Client: What is the target, and how does the starting design sit on it?

The target is a GAF domain-containing protein from Marinicauda: MPISTDPPAQEPFPADYEALKIRIRRARPHLERVLHVAAHAFDAGAAVVSLSGNDEISFVVRHGAPHFSLPYRVAFCSHVIDSGAMLVIENAASDPVHGQNPLVKDMPFLRFYAGAPFTAPDGRVLGAVAVIDTEPRFRFSEGDREALAHLAAIASHLAFSGGRVRLLHGATSETVSALLQPG

The starting design is a 68-residue minibinder: MSEEEEEEELEKILDELEEEFEKAEKEFEDIKKSGNVDPGDYEKAKQEFIKKAVKLFSGLEKLLKKLN

Consultant: The structures are computed, and every effect on binding is a model's judgment of the interface, not a measurement. Two binder helices lie against the target's helical stretches around His30 to Phe42 and Gly143 to Leu158. The binder's second helix supplies a row of nonpolar side chains, while its Glu18, Lys32 and Lys46 form salt bridges with the target's Arg33, Asp43 and Asp144, respectively.

Client: Binder Val54 packs against the target's His150 and Ile154. What does V54M do?

Consultant: It is predicted to weaken binding greatly, and the variant has no reliable placement. Methionine may be too long for the space that compact valine fills. Val54 stays.

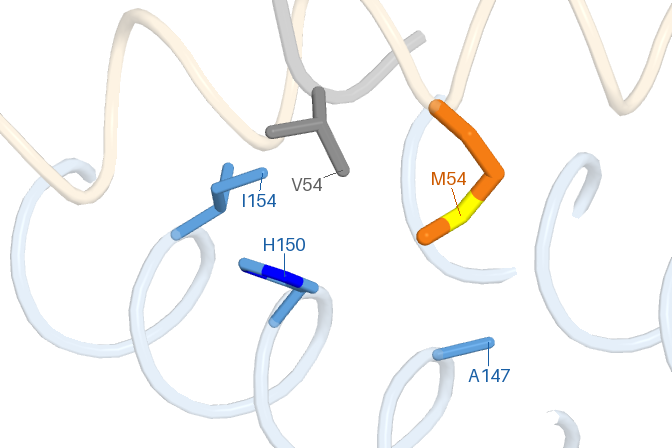
V54M near target Ala147, His150 and Ile154, with the old side chain gray, the new one orange and target residues blue. Here and below, any dashes link polar atoms that lie close in one sampled model; the discussion ignores those that don't recur across predictions.

Client: Binder Phe57 touches the target's Arg33, Val34, Val37, Leu151, Ile154 and Leu158. What about F57E?

Consultant: That ranks lower and is dropped. The binder shifts, and Glu57 instead hydrogen bonds to target His150 and touches Ala153. A carboxylate probably cannot replace a ring in that largely nonpolar patch.

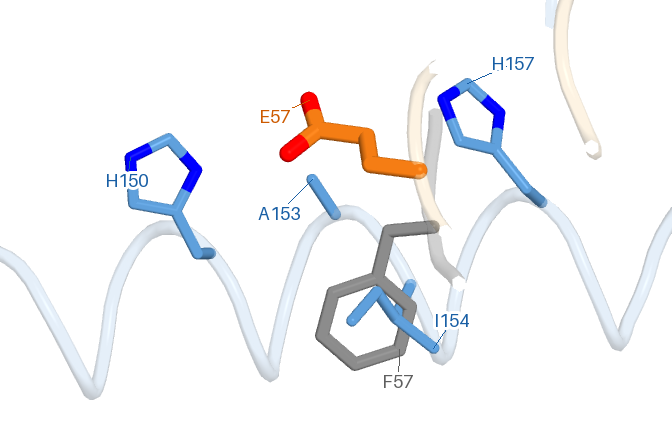
F57E with target His150, Ala153, Ile154 and His157.

Client: And F21W, where the binder's phenylalanine rests on target Val37?

Consultant: The variant is predicted to bind much more weakly, with no dependable pose. Tryptophan's larger ring system may not fit, so Phe21 remains.

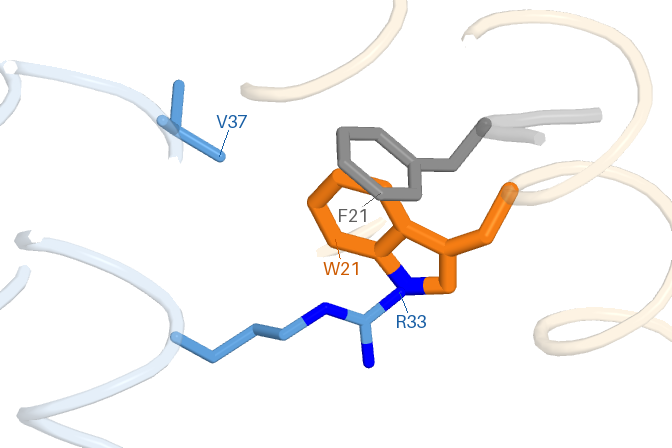
F21W with target Arg33 and Val37.

Client: Binder Ile50 contacts target Ala41 and Ala147, while Lys65 has no consistent partner. How do I50L and K65R fare together?

Consultant: They are predicted to improve binding, giving the best design so far. The pose shifts, Leu50 meets the same alanines, and Arg65 grazes target Ser161. Leucine's branching may fit better, but neither substitution can be credited alone.

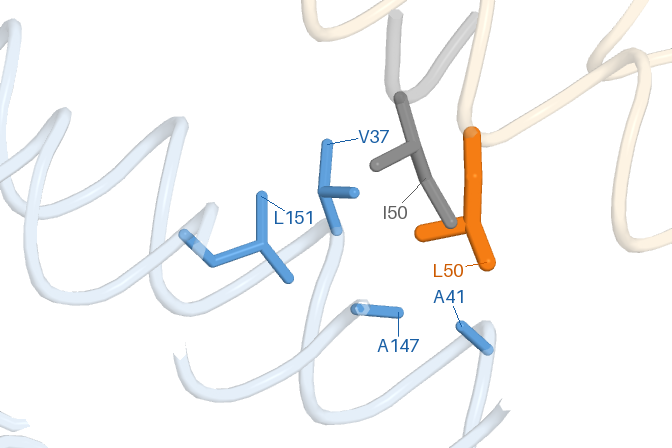
I50L with target Val37, Ala41, Ala147 and Leu151.

Client: In that design, binder Phe57 contacts target Arg33, Val34, Val37, Ile154 and Leu158. What does F57E do here?

Consultant: It is predicted to destabilize the complex severely and is discarded. The binder adopts a different pose, with Glu57 against target Ala153 and Ile154. Again, the nonpolar patch seems to disfavor a charge.

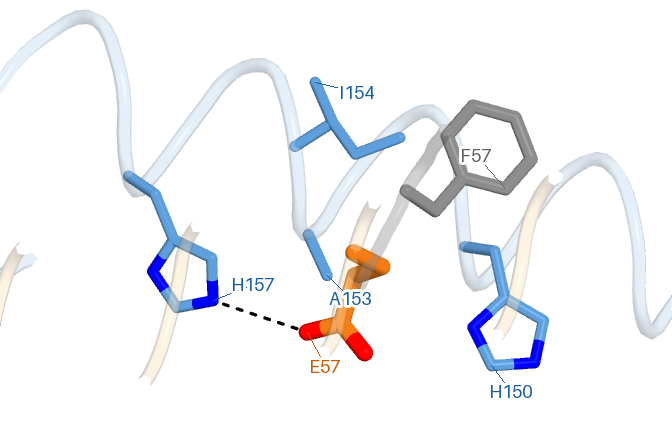
F57E with target His150, Ala153, Ile154 and His157.

Client: Binder Gln47 makes no lasting contact with the target. What happens with Q47Y?

Consultant: This variant is predicted to bind more tightly and becomes the best design so far. Tyr47 hydrogen bonds to target Ser141 and Asp144, including the latter's backbone, and lies against Gly143. The pose shifts, bringing binder Leu63 onto target Leu168. Tyrosine plausibly helps by offering both a flat packing surface and a hydroxyl.

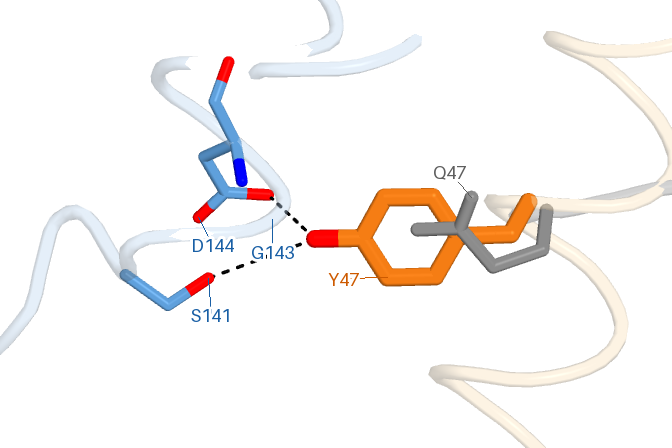
Q47Y with target Ser141, Gly143 and Asp144.

Client: Binder Leu64 sits against target Ser161 and Leu168. What about L64Y?

Consultant: It is predicted to impair binding, so leucine stays. Tyr64 hydrogen bonds to target His30 and touches Leu158 and Ser161, but the binder moves, and its Leu63 and Asn68 lose target Leu168 and Gly162, respectively. Accommodating the ring may cost more than the new bond returns.

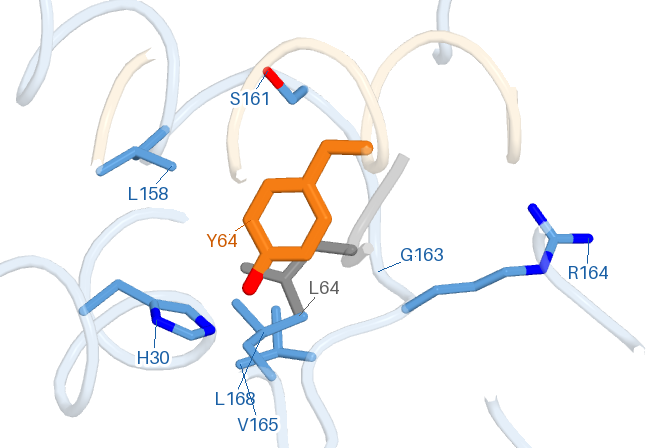
L64Y with nearby target residues, including His30, Leu158, Ser161 and Leu168.

Client: Binder Phe49 covers target Val37, His40 and Ala41. How does F49Y compare?

Consultant: It ranks higher and is now the best design so far. Tyr49 keeps the same partners. As the pose adjusts, binder Tyr47 gains packing against target Asp144, while Leu63 leaves target Leu168. The hydroxyl has no evident bonding partner on the target, so the contacts do not clearly explain the gain.

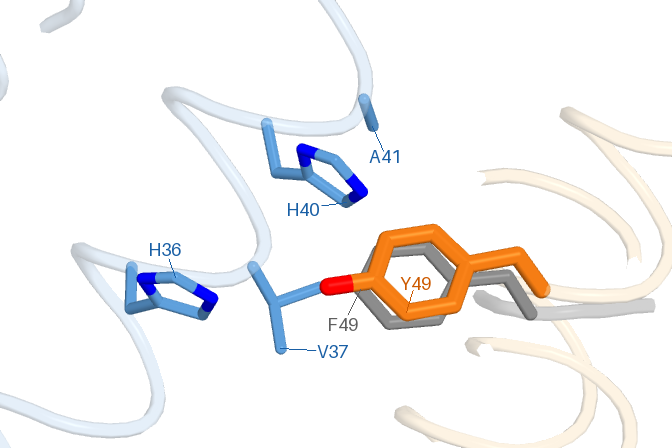
F49Y with target His36, Val37, His40 and Ala41.

Client: And P39E, at a binder position with no regular target contact?

Consultant: Predicted binding is essentially unchanged, and Pro39 is retained. Glu39 finds no steady partner either, which probably explains the indifference. Elsewhere, binder Val54 gains contact with target His150, and Tyr47 loses its packing on target Asp144.

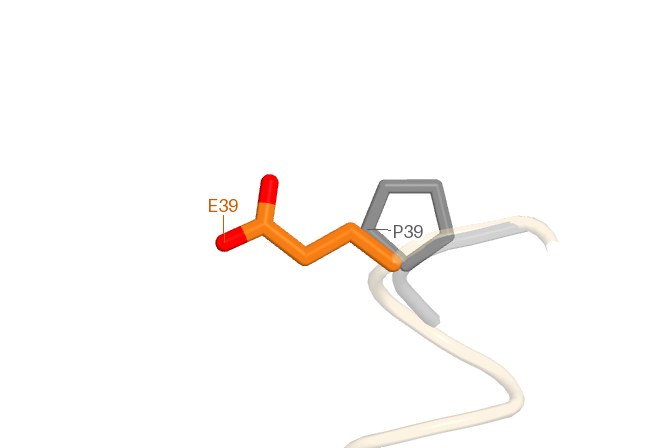
P39E, with no target residue close enough to be drawn.

Client: Binder Glu18 forms a salt bridge with target Arg33. What does E18M do?

Consultant: The substitution is predicted to weaken binding and is not kept. Met18 has no consistent target contact. Losing the charge pair is the likely cost, even though binder Asn68 gains a hydrogen bond to the backbone of target Ser161.

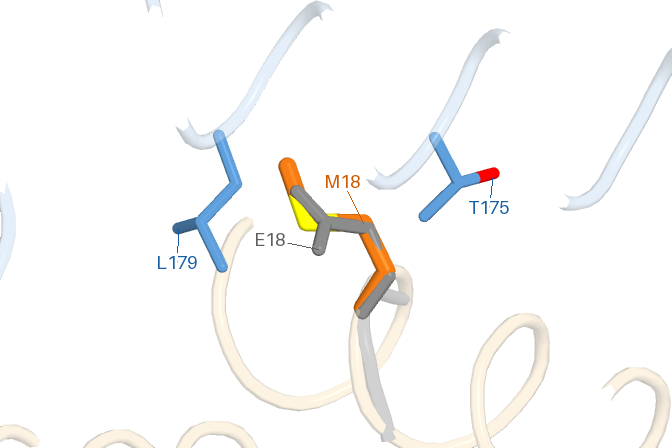
E18M with target Thr175 and Leu179.

Client: Binder Phe57 now lies among target Arg33, Val34, Val37, Leu151 and Ile154. What about F57N?

Consultant: It ranks far lower, without a trustworthy pose, so Phe57 stays. Asparagine is neutral but small and polar, suggesting that the trouble here goes beyond charge to lost nonpolar bulk.

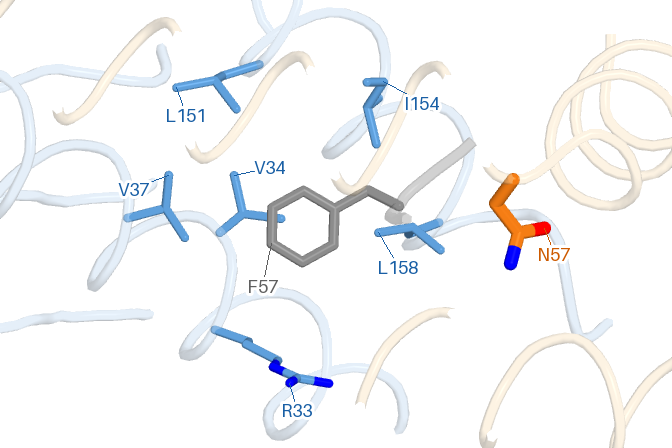
F57N with target Arg33, Val34, Val37, Leu151, Ile154 and Leu158.

Client: Binder Phe28 leans on target His40 and Ala41. How does F28M fare?

Consultant: It is predicted to impair binding sharply and is set aside. No placement is convincing. Methionine is nonpolar, but its flexible chain may be a poor substitute for a flat ring against histidine.

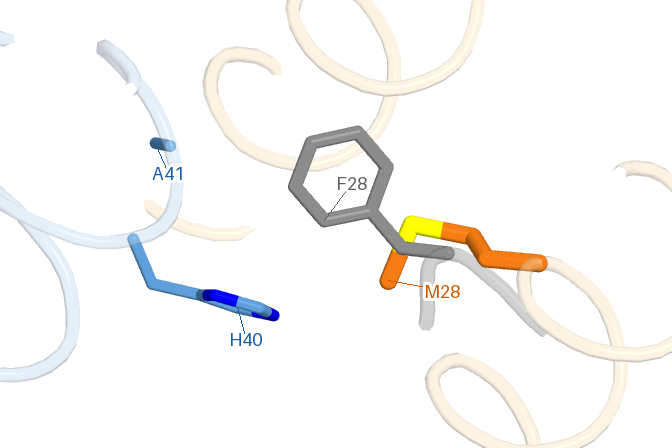
F28M with target His40 and Ala41.

Client: Binder Lys46 touches target Ala41 and pairs with Asp144. What happens with K46I?

Consultant: The variant is predicted to bind far more weakly, and its position on the target is uncertain. Isoleucine cannot make the salt bridge, which likely matters. Lys46 is kept.

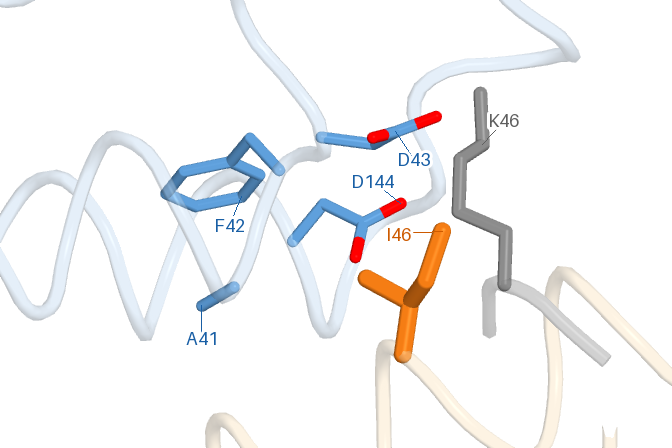
K46I with target Ala41, Phe42, Asp43 and Asp144.

Client: What about Y49N with F57Y? Binder Tyr49 covers target Val37, His40 and Ala41, and Phe57 sits in the patch around target Val34 and Ile154.

Consultant: Together they are predicted to destabilize the complex greatly, and neither is carried forward. No reliable pose emerges. Asn49 gives up a ring, while Tyr57 may put a hydroxyl in nonpolar surroundings; either or both could be responsible.

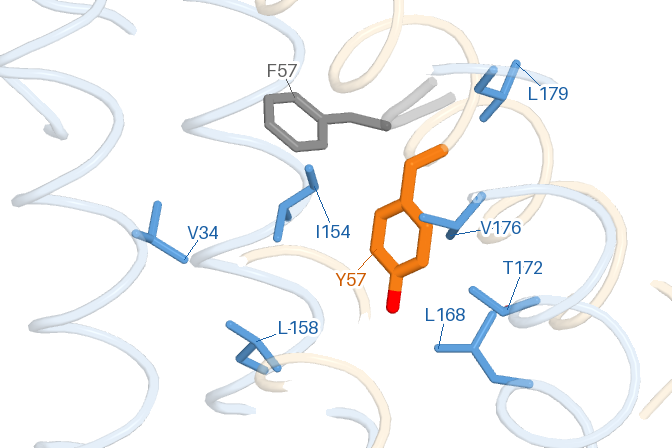
F57Y with nearby target residues, including Val34, Ile154 and Leu158.

Client: And F28Q, replacing the binder's ring against target His40 and Ala41?

Consultant: This ranks much lower, with no settled placement, and Phe28 remains. Polar glutamine and nonpolar methionine both fall short, which suggests that the ring's shape matters.

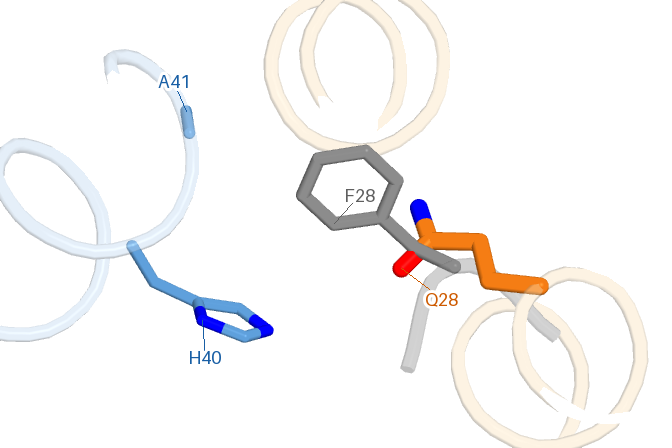
F28Q with target His40 and Ala41.

Client: What does K46L do, where the binder's lysine meets target Ala41 and Asp144?

Consultant: It is predicted to weaken binding drastically and is dropped. The pose is again uncertain. Leucine and isoleucine branch differently but fare alike, pointing to the missing positive charge as the probable cause.

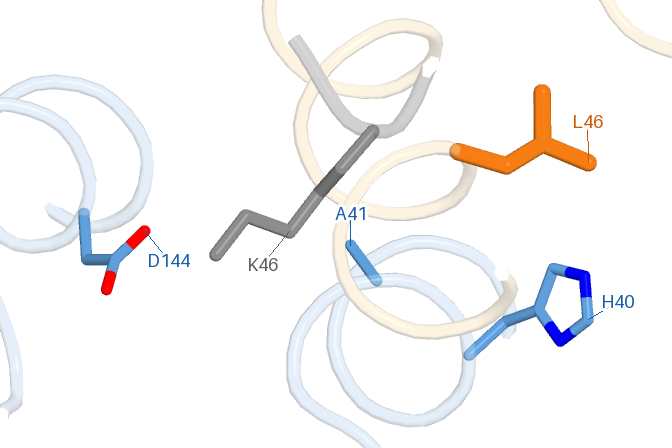
K46L with target His40, Ala41 and Asp144.

Client: Binder Glu29 only brushes target His40. What about E29L?

Consultant: It ranks about level, so Glu29 stays. Leu29 packs against that histidine, but the binder shifts: its Phe28 and Lys32 lose their packing there, and Lys32 also loses its hydrogen bond to it. The gain and losses may cancel.

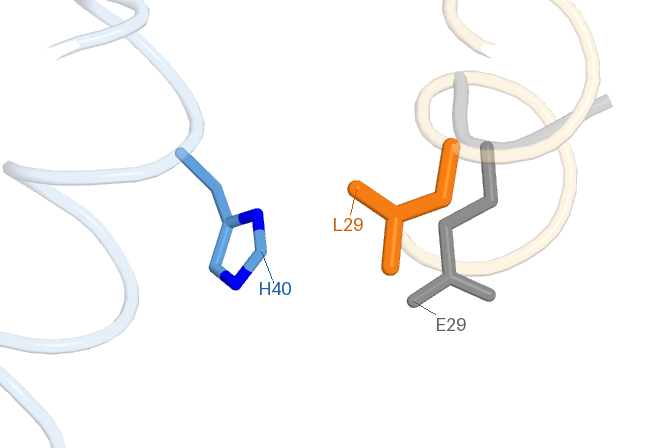
E29L with target His40.

Client: Which design is best overall?

Consultant: The one carrying Q47Y, F49Y, I50L and K65R. It ranks far higher than the start, and its interface is confidently predicted.

Its sequence is: MSEEEEEEELEKILDELEEEFEKAEKEFEDIKKSGNVDPGDYEKAKYEYLKKAVKLFSGLEKLLRKLN

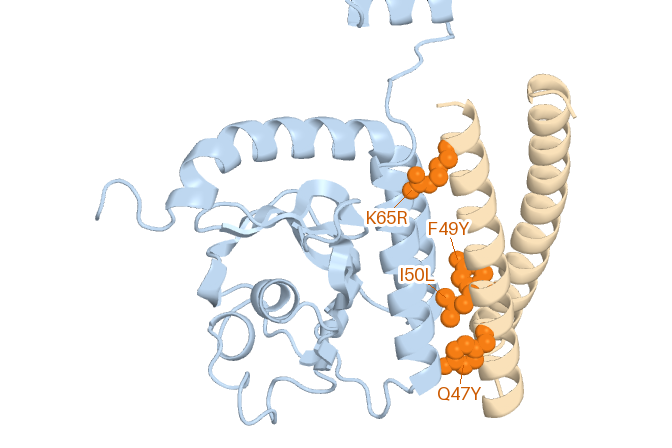
The whole final complex, with the target pale blue, the binder pale orange and the side chains that differ from the start as orange spheres.

Client: So what does this target want from a binder?

Consultant: The predictions favor a closely fitted nonpolar core. Binder Phe57 spans the patch formed by target Val34, Val37, Leu151 and Ile154, with compact Val54 beside it and Phe21 on target Val37. Against target His40 and Ala41, rings are favored: phenylalanine at binder position 28 and tyrosine at 49. Leu50 and Arg65 are supported only as a pair.

Around that core, the predictions favor complementary polar groups: binder Glu18 opposite target Arg33, Lys46 opposite target Asp144, and Tyr47 bonding to target Ser141 and Asp144. Binder Lys32 also pairs with target Asp43, though no variant tests it. Positions 29 and 39 tolerate the substitutions tried.

They argue against enlarging the binder's side chains at 21, 54 or 64, putting small polar or acidic residues at 57, removing the ring at 28, or swapping the charges at 18 and 46 for nonpolar groups.